Editing a nanobody against a pyridoxamine 5'-phosphate oxidase N-terminal domain-containing protein

The target is a pyridoxamine 5'-phosphate oxidase N-terminal domain-containing protein, or one domain of it: MNYEEALPFLRKNHKGVVSTTRPDGSTHSSIVVCGIYREKPTFVSVYPKSQKIENLRRNPNCTLVSVTGDWRNYAVVEGTVLMTDYDSFDNESMRIKLREAYMSCSDTPHPNWEEYDKAMVQQKAVIVSIDPRRVYGLLR

Our starting binder is this nanobody: QVQLVESGGGLVQPGGRLRLSCAASGFTSIIEFVQWYRQSPGTERELVAAIEIGDGRADYGDSVKGRFTISRDNAKTTVYLEMNSLKPEDTATYYCSALSQFNMYWGRGTQVTVSS

Here is the predicted structure of the unmutated complex.
């Protein structure tokens, strides 16, 4: 399976598990809401001091497992992350990007974009995109 | 309906202690983080403490480090803020906040007053 074959599934399935590497080399895993933003597997972290973000800043290697609730279909993406954050972009640029990322990871618009924008600035949210290196899984 | 209900606020003397509780109900998605904020009249909301629900990692604002402790009881969906060595400058409305997916939910707040 290559990325192009997995892309339609990754675009529509928003439930994933992200695995990152702790300083001691062990694996940390967490649930994420994911999608495809600017052609890359993407999730948003709403707390930049979360374990997964701290791990990824130290070691950008990441594994995303996107799996359906019935356990019948899954895709795994291994790669390195690119972070889009308030350290790199101003608030207005991030507001646009974070709304776009939301729409890429959700099937419906946010019910109140003004509240969303305020929360993302307050939380210093981070958009995490994966540059795919290896893709595998089972899509039926 | 999604609800966050704070309790445990009140009037206390300087040097005293209080324990705030935040009970979450009605959530259909995983709660990733719970945070405590506070706000005094004429100021912006200040992050007091945060806890990552899955692994229990906690973080604190500089003004409360060593005096406040955030903890969780995941079995009962309750988060606590233990406040020790309270000072008049800790007087504020304290808000519980939950982060679930892309959404931020707020409780209505509980008043803490530290009277000299």
């Amino acid at each position: 399976m290559n990325y192009e074959e997995a892309l339609p599934f990754l675009r529509k399935n928003h439930k994933g598990v992200v695995s990152t590497t702790r300083p001691d080399g062990s694996t940390h895993s967490s649930i994420v809401v994911c999608g495809i933003y600017r052609e890359k597997p993407t999730f948003v972290s709403v707390y930049p001091k979360s374990q997964k973000i701290e791990n990824l800043r130290r070691n950008p290697n990441c594994t995303l497992v996107s799996v359906t609730g019935d356990w019948r279909n899954y895709a795994v993406v291994e790669g390195t992350v690119l972070m889009t954050d308030y350290d790199s972009f101003d608030n207005e640029s991030m507001r646009i990007k974070l709304r776009e990322a939301y729409m890429s990871c959700s099937d419906t618009p946010h019910p109140n974009w003004e509240e969303y924008d305020k929360a993302m600035v307050q939380q210093k949210a981070v958009i995490v995109s994966i540059d795919p290196r290896r893709v595998y899984g089972l899509l039926r | 309906q999604v609800q966050l209900v704070e309790s445990g606020g009140g009037l206390v003397q300087p040097g005293g202690r209080l324990r705030l509780s935040c009970a979450a109900s009605g959530f259909t998605s995983i709660i990733e983080f719970v945070q405590w904020y506070r706000q005094s009249p004429g100021t912006e909301r200040e992050l007091v403490a945060a806890i990552e629900i899955g692994d229990g990692r906690a973080d604190y604002g500089d003004s409360v480090k060593g005096r406040f402790t955030i903890s969780r009881d995941n079995a009962k969906t309750t988060v606590y803020l233990e406040m020790n060595s309270l000072k008049p400058e800790d007087t504020a409305t304290y808000y519980c906040s939950a982060l679930s997916q892309f959404n931020m939910y707020w409780g209505r707040g509980t008043q803490v007053t530290v009277s000299s």

All structures and outcomes here are computed rather than measured, and real binding may differ.

1. We begin with Q to M at position 101, in the binder's CDR3, which is predicted to make binding about the same. Glutamine and methionine both rest against target V33, so a side chain of this length seems to serve with or without a polar tip. The starting design remains the running best.

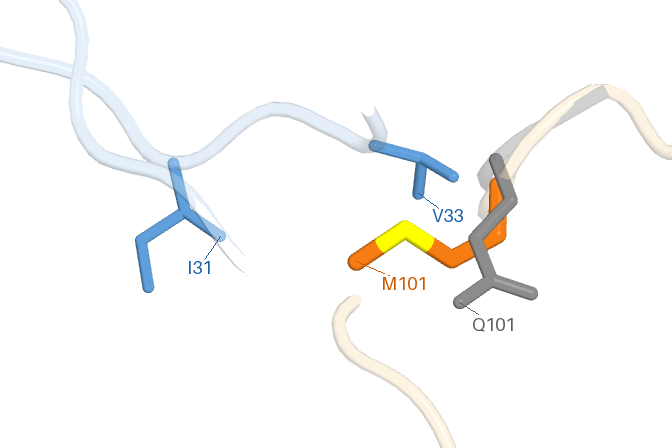
Q to M at position 101 beside target I31 and V33, with the old side chain gray, the new one orange and target residues blue. Each close-up shows one of several predicted models, with close polar atoms joined by dashes; the text counts only contacts that most of the models share.

2. Following Q to Y at position 35 in CDR1 and A to F at position 50 in CDR2, the modelled complex is far less stable. Beforehand, binder Q35 hydrogen-bonds to target Q123, and binder A50 lies against target Y47. The variant cannot be placed reliably. Two new rings may crowd the interface, but we cannot single out either.

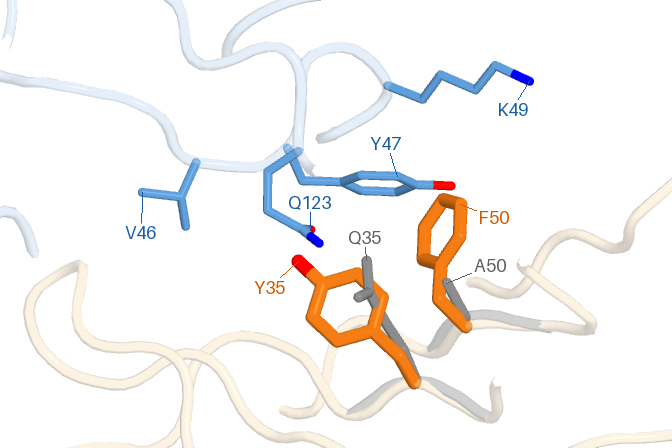
Q to Y at position 35 and A to F at position 50, overlaid on the earlier pose near target Y47 and Q123.

3. The binder with D to I at position 55 in CDR2 and M to E at position 104 in CDR3 is expected to bind far less avidly than the running best. Binder D55 only grazes target H28 and Q51, while binder M104 packs against target A119 and Q123. No dependable pose emerges afterward. Burying a charge at 104 is a plausible cost, though either edit could contribute.

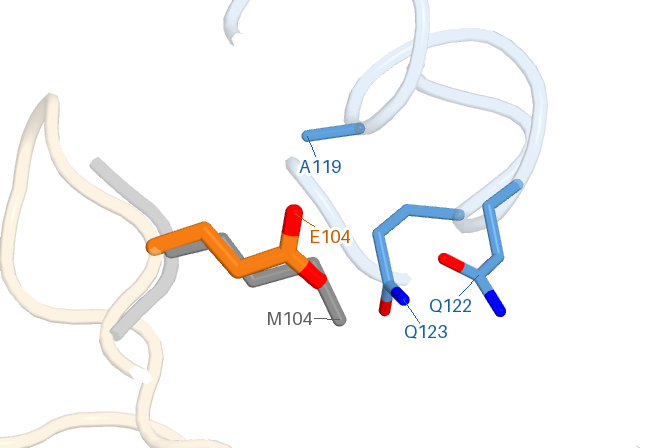
M to E at position 104, overlaid on the earlier pose near target A119, Q122 and Q123.

4. Following R to L at position 57 in CDR2, the target is predicted to be bound worse than by the running best. Arginine makes a salt bridge with target E54 and a hydrogen bond to the backbone of target K49. Leucine can make neither and leans on target Q51, while binder E52 loses its bond to that residue's backbone. Packing apparently cannot replace these polar links.

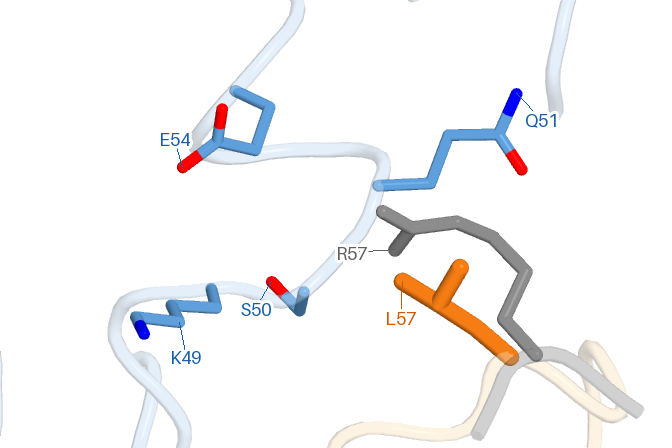
R to L at position 57, with target K49, S50, Q51 and E54.

5. Against the running best, the CDR3 variant with L to R at position 99 and F to V at position 102 ranks far lower for predicted binding. Binder L99 ordinarily meets target V46 and Q123, and binder F102 nestles among target V33, V44, Y102 and C105. The variant's placement is uncertain. An underfilled hydrophobic pocket, a charge beside target V46, or both could be responsible.

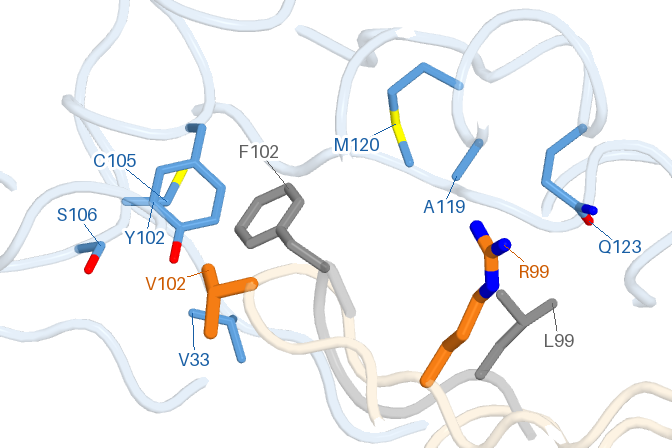
L to R at position 99 and F to V at position 102, with target V33, Y102, C105 and Q123.

6. S to D at position 100 in CDR3 makes predicted binding stronger. Serine has no consistent partner, and aspartate merely brushes target V46. Elsewhere, binder M104 takes over from framework Y37 in packing against target Q122. These contacts do not clearly explain the gain. We carry D100 forward in the new running best.

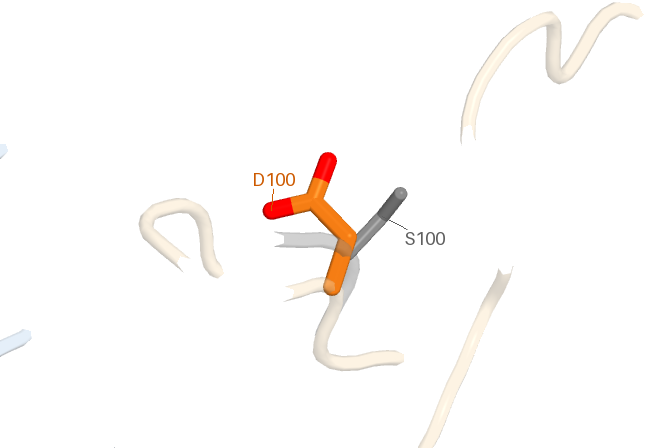
S to D at position 100, with no target residue near enough to draw.

7. Following D to S at position 100 and F to Y at position 102, the computed complex is less stable. The tyrosine stays in the pocket, adds hydrogen bonds to the backbones of target V33 and V44, and trades target C105 for V46. Serine, however, undoes the previous gain, which alone could account for the decline. We keep neither edit.

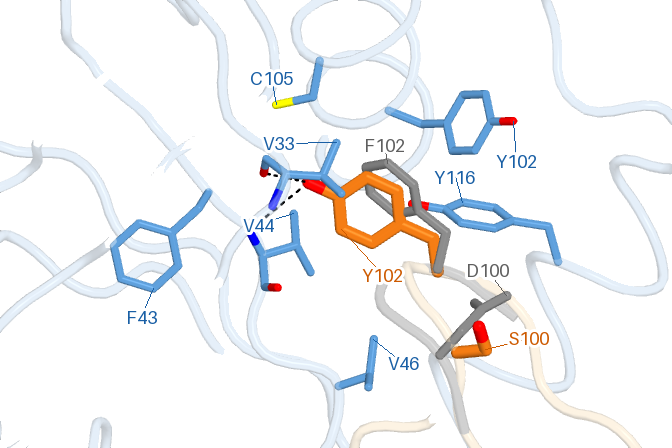
D to S at position 100 and F to Y at position 102, with target V33, V44, V46 and Y102.

8. With Q to E at position 101 and N to G at position 103, both in CDR3, the binder is expected to bind less avidly than the running best. Glutamate still contacts target V33, but puts a charge against that nonpolar side chain. Glycine gives up asparagine's hydrogen bond to target H110, and binder R57 loses one to target Q51. Either edit could carry the cost.

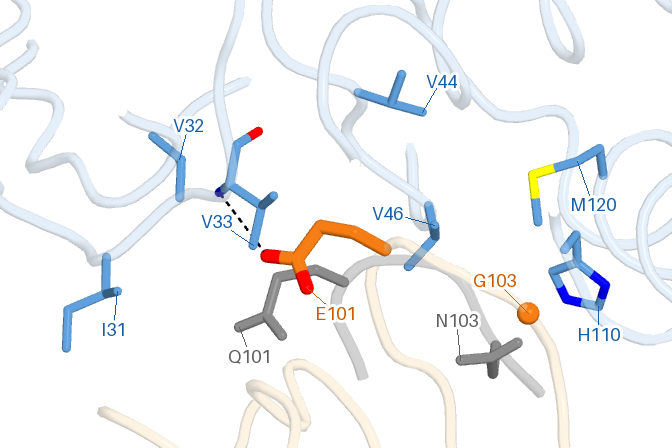
Q to E at position 101 and N to G at position 103, with target V33, V44, H110 and M120.

9. Following D to L at position 59 in CDR2 and D to S at position 100, the target is predicted to be bound far worse than by the running best. Binder D59 hydrogen-bonds to target Y47 and pairs with the charge of target K49; leucine only lies against them. The drop exceeds what reverting position 100 would suggest, so the acid at 59 probably matters.

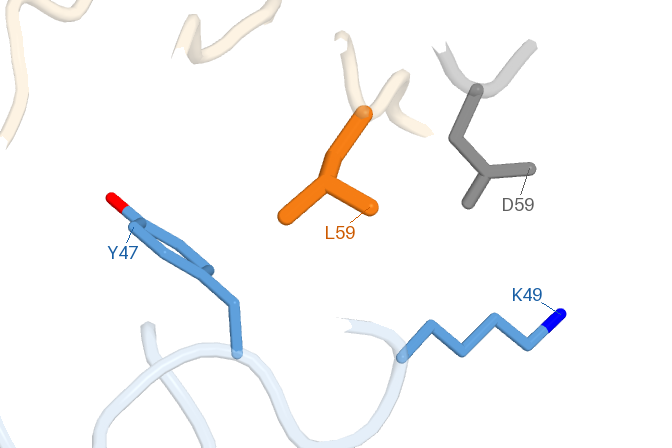
D to L at position 59, with target Y47 and K49.

10. Compared with the running best, the variant with F to V at position 33 in CDR1 and M to L at position 104 ranks far higher for predicted binding. The valine keeps contact with target Y47 but releases S50, and the leucine holds target A119 without methionine's contacts to Q122 and Q123. Binder E52 now settles against target Y47 and S50, perhaps using room the ring vacates. Binder L99 also reaches target Y47, while binder D59 loses its hydrogen bond there. We cannot divide the credit, and both edits go forward.

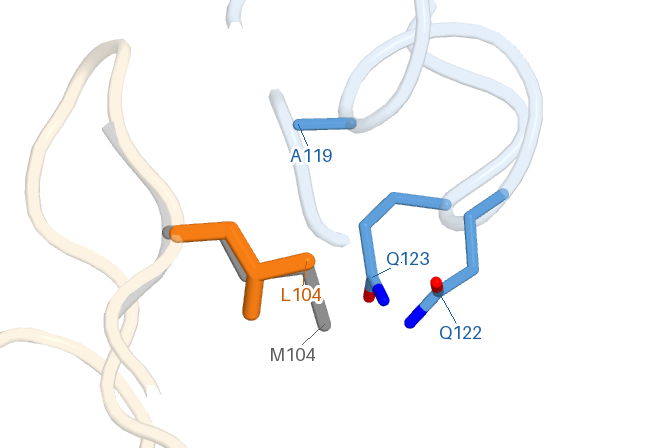
M to L at position 104, with target A119, Q122 and Q123.

11. L to I at position 104 makes little difference to predicted binding. Both isomers sit against A119 on a target helix, which suggests that either branching pattern fits. Binder Q35 loses its hydrogen bond to target Q123 without evident cost. The running best keeps leucine.

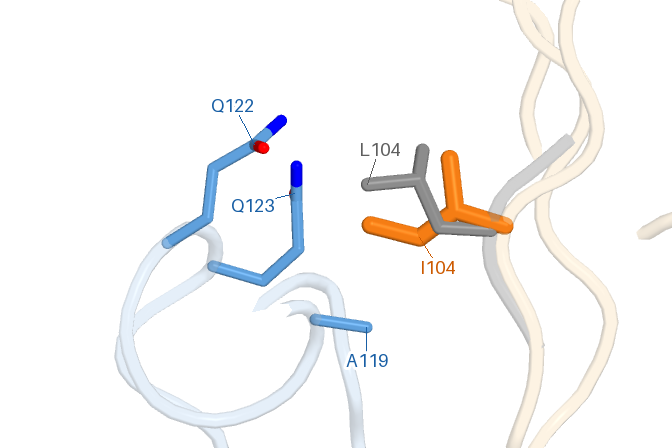
L to I at position 104, with target A119, Q122 and Q123.

12. Following I to L at position 30 in CDR1 and L to G at position 99, the modelled complex is more stable. Binder L30 spans target I31 and V33, where isoleucine reaches only I31. Glycine surrenders packing against target V46, Y47 and Q123, but binder E32 gains hydrogen bonds to target S45 and the backbone of target V46. Removing bulk may let CDR1 settle closer, although neither edit is tested alone. Both join the running best.

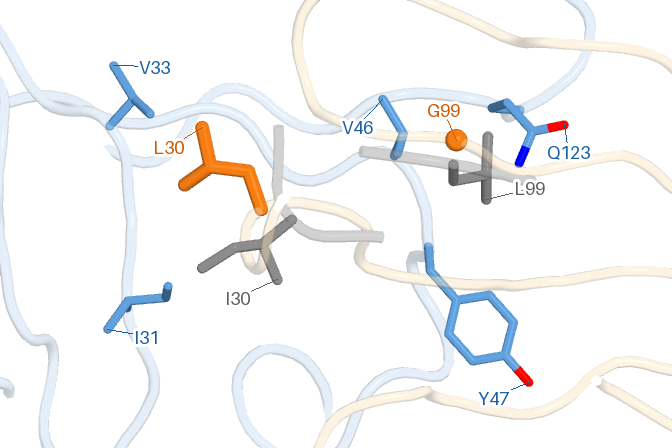
I to L at position 30 and L to G at position 99, with target I31, V33, V46, Y47 and Q123.

13. The binder with A to Y at position 50 and D to M at position 59 is expected to bind less avidly than the running best. Tyrosine exchanges alanine's contact with target Y47 for a hydrogen bond to the backbone of target S50. Methionine touches target K49 but cannot keep the salt bridge, and binder E32 loses its bonds to target S45 and V46. These losses seem to outweigh the contacts gained here and elsewhere.

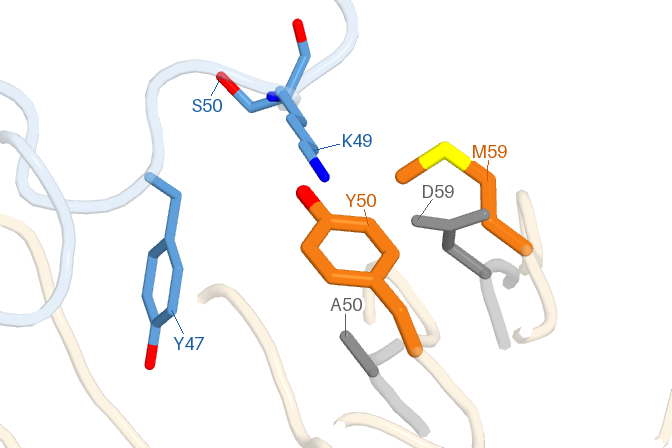
A to Y at position 50 and D to M at position 59, with target Y47, K49 and S50.

14. Following D to N at position 100 and N to G at position 103, the target is predicted to be bound about as well as by the running best. Either residue at 100 only skims target V46 and M120, and glycine again forfeits the side-chain bond to target H110. Neither that bond nor the charge at 100 looks essential here. This casts suspicion on the glutamate in variant 8, though the backgrounds differ. The running best stands.

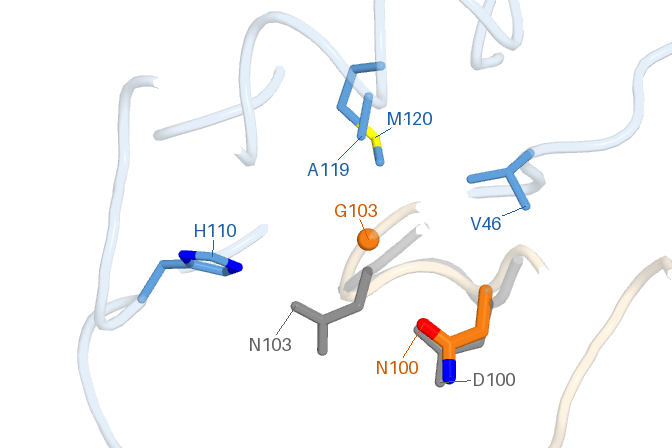
D to N at position 100 and N to G at position 103, with target V46, H110, A119 and M120.

15. Set against the running best, the variant with D to A at position 100 and L to P at position 104 ranks lower for predicted binding. Alanine, like aspartate, makes only glancing contacts. In the running best, L104 reaches target A119, Q122 and Q123; proline retains only A119, and binder F102 slips off target S106. Proline may distort the loop, but alanine could share the blame. Neither is kept.

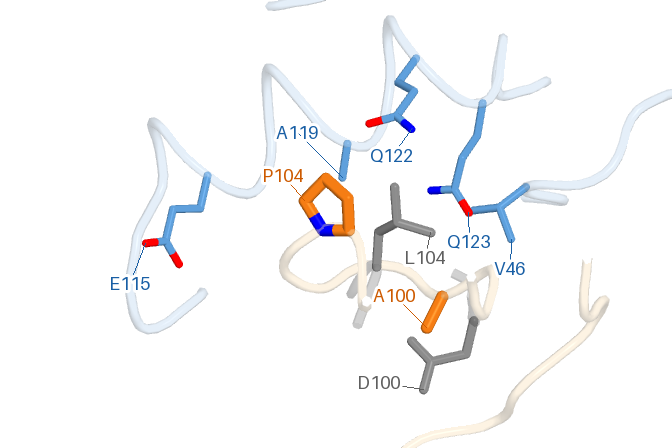
D to A at position 100 and L to P at position 104, with target V46, A119, Q122 and Q123.

The best design overall is variant 12, which has a confidently modelled interface and ranks far above the start for predicted binding. It carries I to L at position 30, F to V at position 33, L to G at position 99, S to D at position 100 and M to L at position 104.

Here is its sequence: QVQLVESGGGLVQPGGRLRLSCAASGFTSLIEVVQWYRQSPGTERELVAAIEIGDGRADYGDSVKGRFTISRDNAKTTVYLEMNSLKPEDTATYYCSAGDQFNLYWGRGTQVTVSS

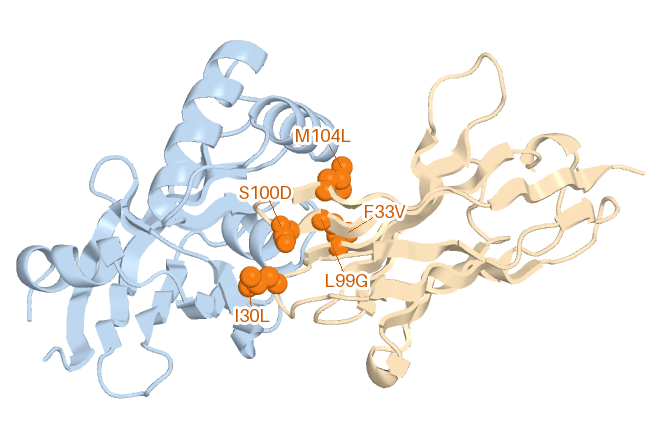
The whole final complex, with the target pale blue, the binder pale orange and side chains that differ from the start as orange spheres.

So what does this target want? In CDR2, the predictions favor complementary charges: binder R57 for target E54, and binder D59 for target K49. Around target Y47 they favor small side chains, with binder V33, A50 and G99 apparently leaving room for binder E32 and E52 to engage, though the evidence comes from paired edits.

They also favor nonpolar packing: binder L30 on target I31 and V33, an aromatic ring at binder 102 beside target V33 and Y102, and leucine or isoleucine at binder 104 against target A119. At binder 100, aspartate is preferred to serine, for reasons the contacts leave open.

The predictions argue against trading the CDR2 charges for hydrophobic side chains. More tentatively, because these edits come in pairs, they discourage large rings at binder 35 and 50, new charges at 99, 101 and 104, a small residue at 102, and proline at 104.